A phenylalanine is the only aromatic residue at the site examined here, and it lies on a helix among small, aliphatic and charged side chains. The target was a bacterial solute-binding protein family 3/N-terminal domain-containing protein, and the binder was a helical minibinder of 70 residues. All structures and binding outcomes below were computed, and none was measured in an assay.

Target sequence: MKRLTGRSATIFAAVLLIAGCDRLPRDSAGALKKIESERQVRVGVAEHEPWVRWEGDRATGLEPELIEQWAQTLGARIVWRRDSVAELVKALHRREIDVLAAGLEETTPYAPEVAASQPYLEAPDREGKKTPRVIAATQGESALLFSLDRFLGQQDEAKLSQRLHELSQPAP

Starting binder sequence: SEEAIELAFQLVNYALRVKDLKNKVAAYKDTVEIIEKIYKESPSDEIKDILEQAKELYESAKEKLEKANQ

Co-folded model of the target and the binder:
């Protein structure tokens, strides 16, 4: 067997860190398998226009639109829950929801407590600085995270930016 | 086994997050090779599906790297 090179050693070290840093997944059934078998995904949202808007009993905005498209690829309907980000992080820990959407920045103070997607869009913060945005999932659910990440990575950022702009306009 | 499936997902999730395109291509290549070995030792439909997805990601990243070098 050939000695590991720098790139191979990096992957080997990363695999060891993942395996050695954390315990095995808690639920042998897996959240993604459950979503697919029940045909249902539970999504918590916190209001943050134009990313998320709460309209009585359902969510609208850029992130609910993306999540609806992703859920369709799984054959799943969405069960929405609106709450504060802090309460939704607790709900992820309790496995009461699968996904949290709130226009979260990659630098959210909750980053250590959730499984954040890769950034799917650069968008202005309150001060006009473009910041990377993420959607969060339950920690320890690697299949769920991969499914979400793959979907988000297939999106056209220019189209997402245009849609965000449209959603930022006042209603007619 | 579920451990093998989880390891395969962790490998692809790691490679997805490598930012440098050249290193990402290398990480996907290594990921594919490792998952091929896992599949040979523990064949399952789940490992096979992950492997096919990893190969697609690898080829896509290679194509991007080739275009960036033109």
């Amino acid at each position: 067997m050939k000695r590991l090179t720098g790139r191979s050693a990096t992957i080997f070290a990363a695999v060891l860190l993942i395996a050695g840093c954390d315990r095995l997944p808690r639920d042998s059934a897996g959240a993604l398998k459950k979503i697919e078998s029940e045909r249902q995904v539970r999504v918590g949202v916190a209001e943050h226009e134009p990313w998320v808007r709460w309209e009585g009993d359902r969510a609208t905005g850029l992130e609910p639109e993306l999540i609806e498209q992703w859920a369709q690829t799984l054959g799943a309907r969405i069960v929405w829950r609106r709450d504060s980000v802090a309460e939704l992080v607790k709900a992820l820990h309790r496995r009461e929801i699968d996904v949290l959407a709130a226009g979260l920045e990659e630098t959210t103070p909750y980053a250590p407590e959730v499984a954040a997607s890769q950034p799917y869009l650069e968008a202005p913060d309150r001060e006009g600085k473009k910041t990377p945005r993420v959607i969060a999932a339950t920690q320890g659910e690697s299949a769920l995270l991969f499914s979400l990440d793959r979907f988000l990575g297939q999106q056209d950022e220019a189209k997402l930016s245009q849609r965000l702009h449209e959603l930022s306009q006042p209603a007619p | 086994s579920e451990e093998a499936i989880e390891l395969a997902f962790q490998l692809v999730n790691y490679a997805l997050r490598v930012k440098d395109l050249k290193n990402k291509v290398a990480a996907y290549k290594d990921t594919v090779e490792i998952i091929e070995k896992i599949y040979k030792e523990s064949p399952s439909d789940e490992i096979k599906d992950i492997l096919e997805q990893a190969k697609e990601l690898y080829e896509s990243a290679k194509e991007k790297l080739e275009k960036a070098n033109q």

## Design 1: K37E

K37E, in helix 2 of the binder, scored far above the starting design and was carried forward. The starting design could not be placed reliably on the target, whereas the mutant could. E37 itself formed no persistent contact with the target, so contacts did not explain the gain. The charge reversal may have acted indirectly, through overall electrostatics or the binder's own fold.

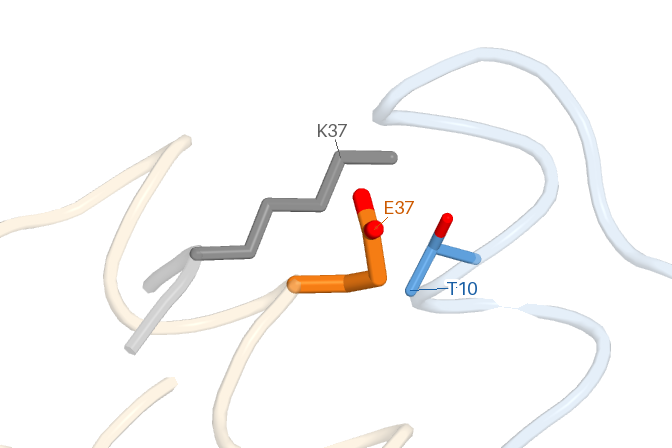
K37E near target T10, with the old side chain in gray, the new one in orange and target residues in blue. The close-ups each come from a single predicted structure, whose polar contacts are dashed; the text goes by what most predictions agree on, which may be fewer bonds.

## Design 2: E6D

With E6D, in helix 1, the modelled interface deteriorated sharply, and the mutation was discarded. E6 had rested against target P25 and S28 and hydrogen-bonded to S142. D6 hydrogen-bonded to both serines and still lay against S28, but no longer met P25. Since charge and hydrogen bonding were preserved, the shorter side chain may have fitted the site less well.

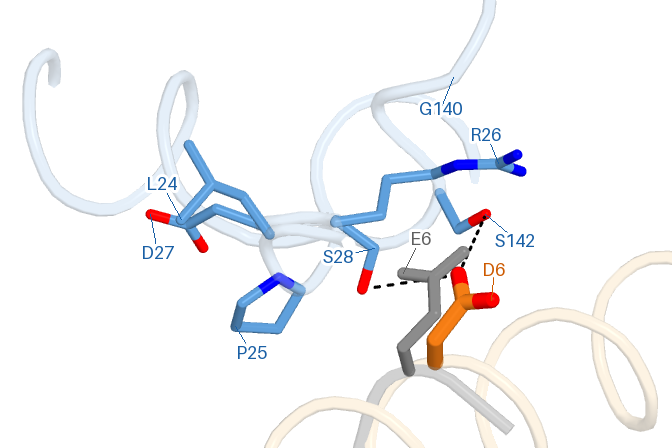
E6D with target P25, S28, S142 and nearby residues.

## Design 3: E2Q

E2Q, at the start of helix 1, was predicted to be neutral and was not kept. E2 had only grazed target S28, and Q2 had no lasting contact, as might be expected of a peripheral position. A salt bridge appeared between binder E46 and target K33, with no net benefit.

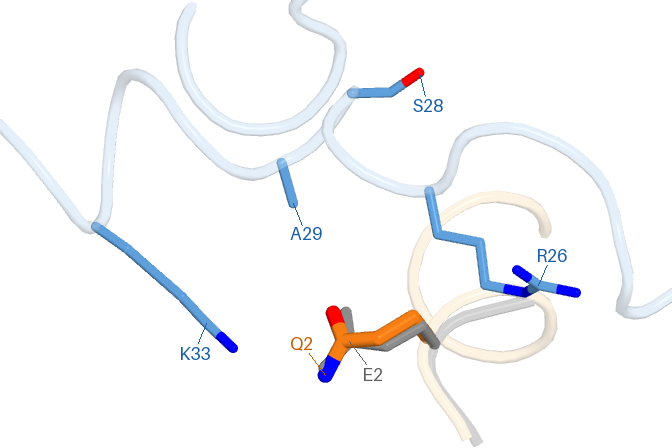
E2Q with target R26, S28, A29 and K33.

## Design 4: N13L

N13L, in helix 1, was predicted to be beneficial and joined K37E in the best design so far. N13 had hydrogen-bonded to the backbone of target S142 and touched F146. L13 instead packed against L145, F146 and D149, and a nonpolar side chain probably suited the leucine and phenylalanine on this helix face better than an amide.

The binder also shifted. Its F9 met target S28, Q10 hydrogen-bonded to S142, and E46 paired with K33, while binder R17 left target L145 and binder K19 lost its salt bridge to E106. The gain may therefore have reflected the new placement as well as local packing.

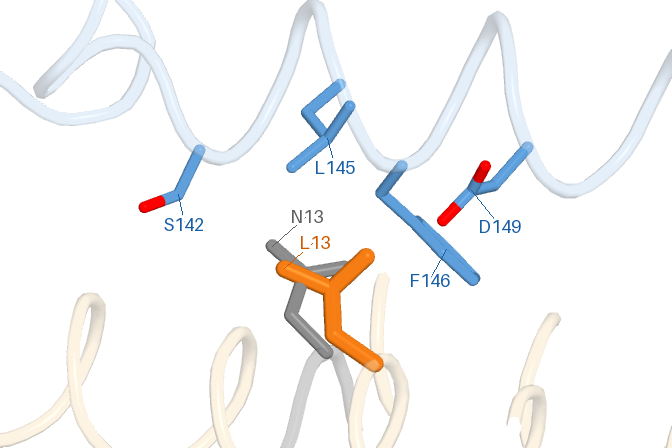
N13L with target S142, L145, F146 and D149.

## Design 5: F9K

F9K, in helix 1, scored far below the best design so far and was dropped. The F9 ring had lain against target S28, S142, A143 and F146, spanning a loop and a helix. With lysine there, the binder had no reliable placement. A flexible, charged chain was presumably a poor substitute for a flat ring against these uncharged residues.

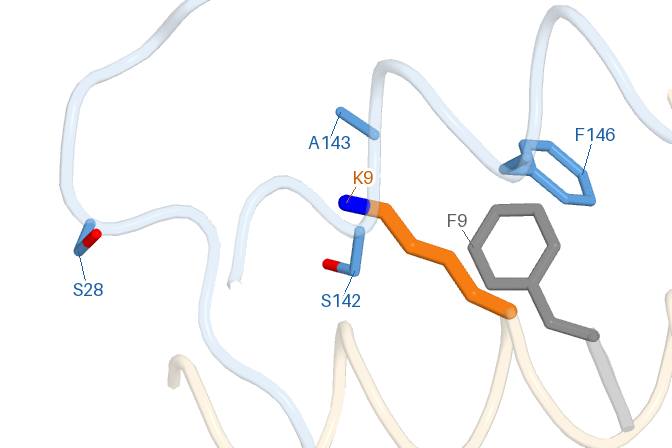
F9K with target S28, S142, A143 and F146.

## Design 6: E2Y

E2Y left the score essentially unchanged and was not adopted. In the best design so far, binder E2 lay close to the similarly charged target D27. Tyrosine removed that pairing and leaned on target R26. Neither change registered in the outcome, perhaps because the tip of helix 1 remained exposed to solvent.

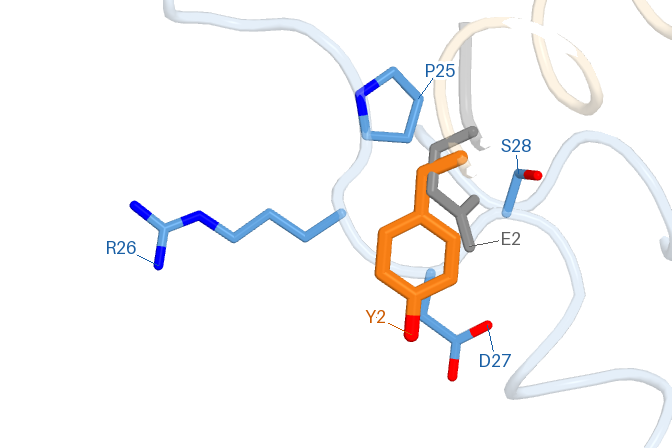
E2Y with target P25, R26, D27 and S28.

## Design 7: E6D

E6D, now made alongside N13L, was predicted to be strongly deleterious and was again rejected. E6 had hydrogen-bonded to target S28 and S142. D6 kept the bond to S142 but merely packed against S28. Binder F9 also lost S28, while binder D30 gained target I11. The loss in both backgrounds suggested that glutamate's extra methylene mattered, although the affected contacts differed.

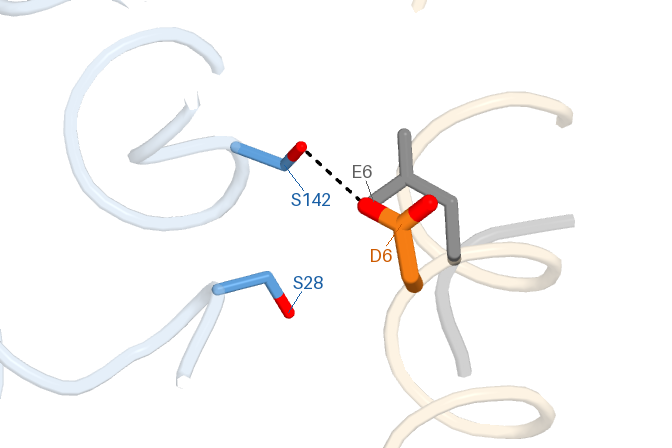
E6D with target S28 and S142.

## Design 8: Q53Y

The modelled interface improved with Q53Y, in helix 3, and the mutation was retained. Q53 had packed against target F146 and R150 and hydrogen-bonded to R150. Y53 kept the packing without the hydrogen bond. Its ring plausibly offered a broader surface to both the phenyl ring and the arginine side chain.

Other contacts changed too. Binder D49 replaced E56 as the salt-bridge partner of target R150, binder K19 regained target E106, and binder L13 reached S142. The pairing of binder E46 with target K33 and the contact of binder L57 with F146 disappeared.

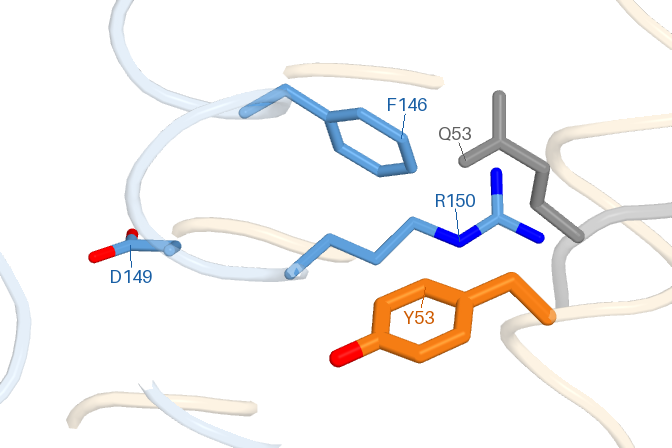
Q53Y with target F146, D149 and R150.

## Design 9: I5Y

I5Y, in helix 1, scored far below the best design so far and was set aside. I5 had only brushed target S28, and Y5 made no stable contact, which did little to explain so large a loss. The bulkier ring may have disturbed the binder's own packing.

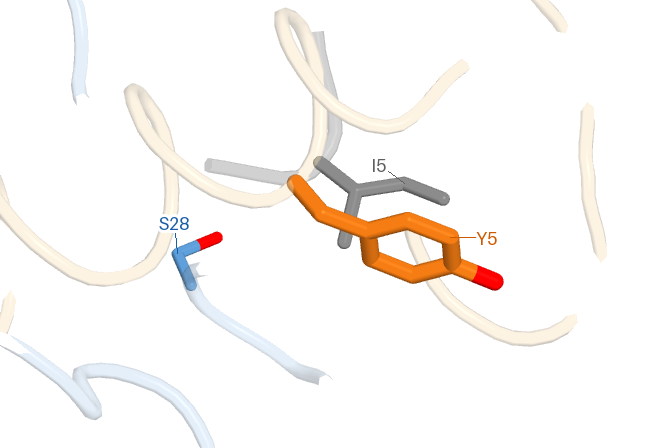
I5Y with target S28.

## Design 10: L11F

L11F, also in helix 1, made no appreciable difference to the modelled interface and was not kept. L11 had no consistent contact with the target, whereas F11 reached target A14, and binder I38 met target I18. This added nonpolar contact, away from the helix bearing F146, apparently contributed little.

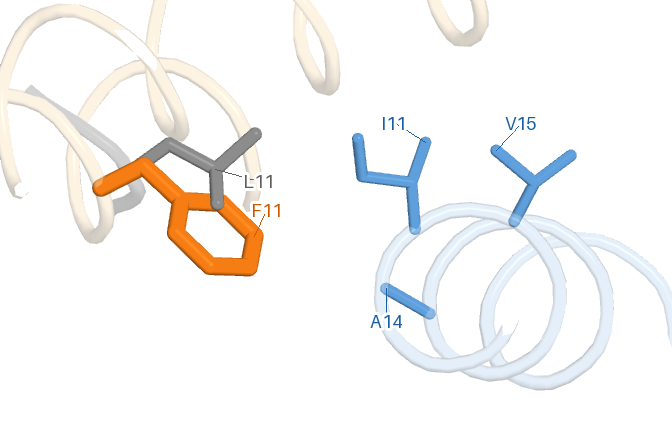
L11F with target I11, A14 and V15.

## Design 11: F9Y

F9Y scored level with the best design so far, so F9 stayed. Y9 preserved the packing against target S142, A143 and F146, losing only S28. Taken with F9K, this suggested that the position favored an aromatic ring and could accommodate an added hydroxyl.

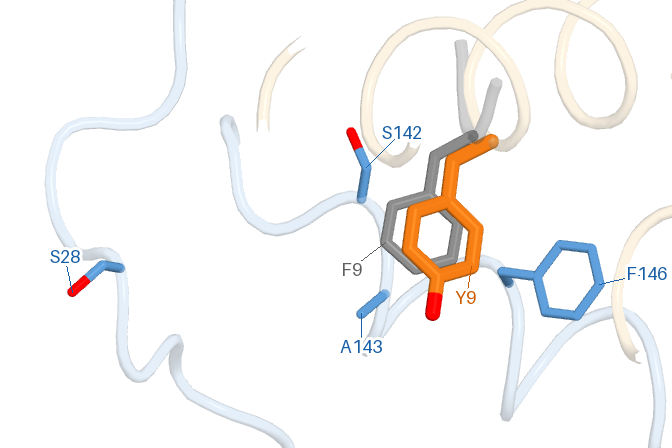
F9Y with target S28, S142, A143 and F146.

## Design 12: E6I

E6I was predicted to be deleterious and was discarded. E6 had packed against target P25 and S28 and hydrogen-bonded to S142, whereas I6 lay against D27 and S28 with no hydrogen bond. Binder Q10 also lost its bond to S142, while binder L13 gained target D149. Aspartate had kept the bond from position 6 to S142 and still suffered large losses, so that bond alone could not explain the preference. Glutamate's combination of reach and a polar tip was a likelier reason.

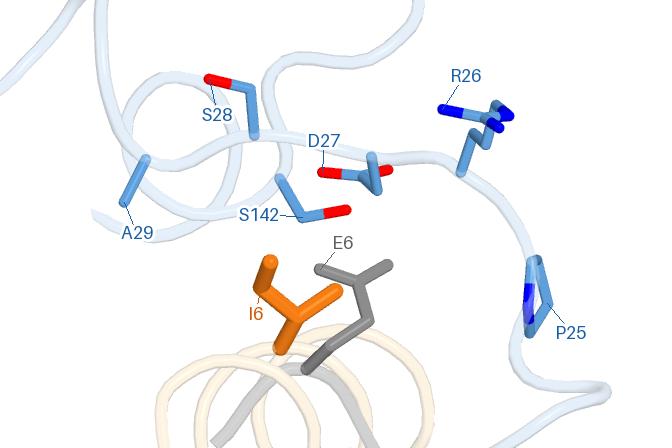
E6I with target P25, D27, S28, S142 and nearby residues.

## Design 13: R17V

The modelled interface deteriorated severely with R17V, in helix 1, and R17 was kept. The arginine had hydrogen-bonded to the backbone of target A116 and formed a salt bridge with D149, linking a loop to the F146 helix. The valine design could not be positioned with confidence. A short, nonpolar side chain could supply neither interaction, which probably removed an anchor.

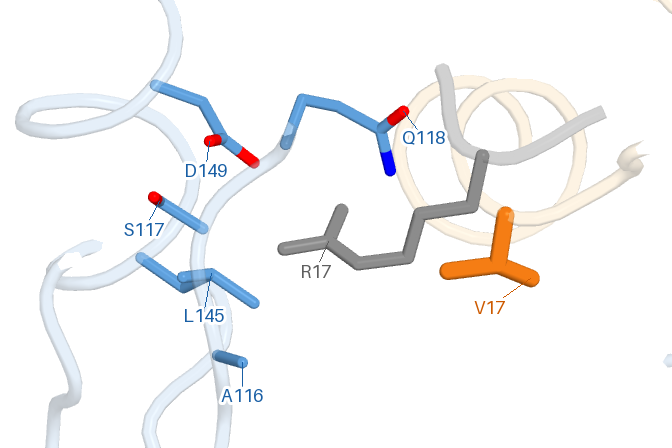
R17V with target A116, S117, Q118, L145 and D149.

## Design 14: D49R

D49R, in helix 3, was predicted to be strongly deleterious and was rejected. D49 had formed a salt bridge with target R150, whereas R49 found no steady partner. The reversal removed an attraction and probably introduced repulsion between the arginines, though these effects could not be separated.

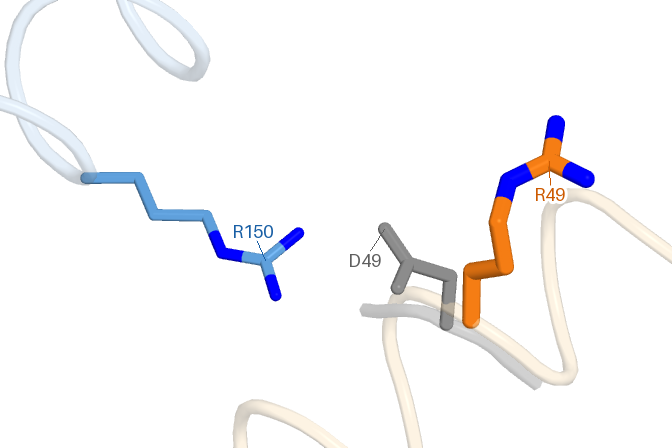
D49R with target R150.

## Design 15: D30E

D30E, in helix 2, was predicted to be neutral and was not carried forward. D30 had formed a salt bridge with target R7, while the longer E30 rested against target I11 instead. Either the new packing compensated or the salt bridge had contributed little.

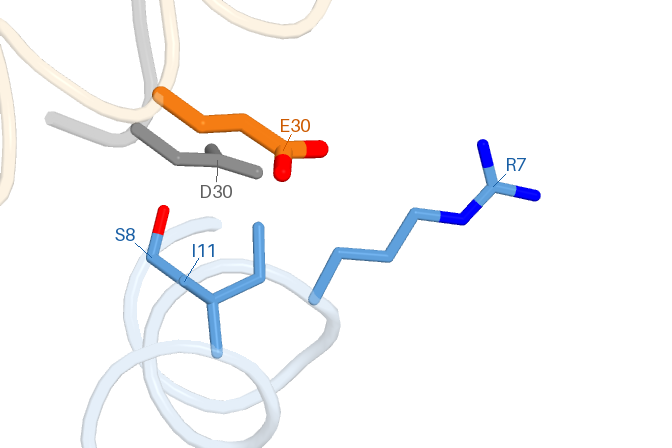
D30E with target R7, S8 and I11.

## Design 16: D30N

D30N scored about the same as the best design so far, and D30 remained. The uncharged N30 lost the salt bridge to target R7 and gained no regular contact in return. With no replacement packing to compensate, this suggested that the bridge was dispensable.

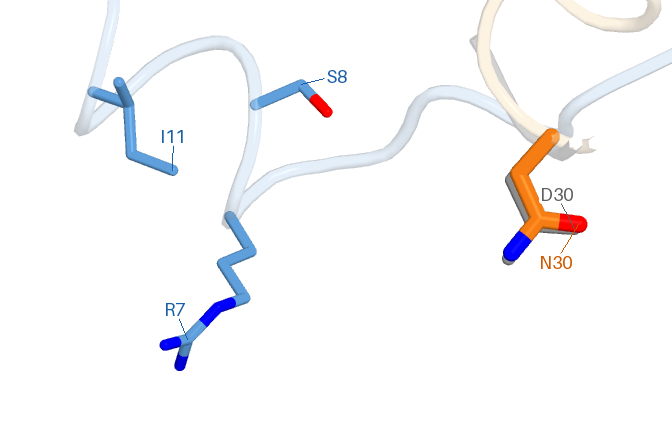
D30N with target R7, S8 and I11.

## Final design and target preferences

The best design overall was design 8, which combined K37E, N13L and Q53Y. It scored far above the starting design, and its interface was predicted with confidence.

Final binder sequence: SEEAIELAFQLVLYALRVKDLKNKVAAYKDTVEIIEEIYKESPSDEIKDILEYAKELYESAKEKLEKANQ

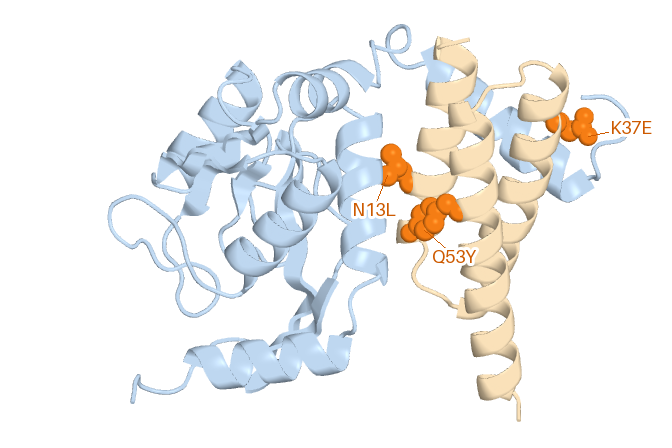
The whole final complex, with the target in pale blue, the binder in pale orange and side chains that differ from the start as orange spheres.

The predictions favored a nonpolar cluster around target F146, formed by binder F9, V12, L13, I50 and Y53. Position 9 accepted either phenylalanine or tyrosine, position 13 preferred leucine to asparagine, and position 53 preferred tyrosine to glutamine. V12 and I50 were not varied.

Around this cluster, the predictions favored specific polar partners: glutamate at binder position 6 for target P25, S28 and S142, arginine at 17 for A116 and D149, and aspartate at 49 for R150. Glutamate was also strongly preferred to lysine at 37, without a steady contact. Positions 2, 11 and 30 tolerated the mutations tried but gained nothing from them. The changes predicted to weaken binding, and so to be avoided, were lysine at 9, aspartate or isoleucine at 6, valine at 17, arginine at 49 and tyrosine at 5.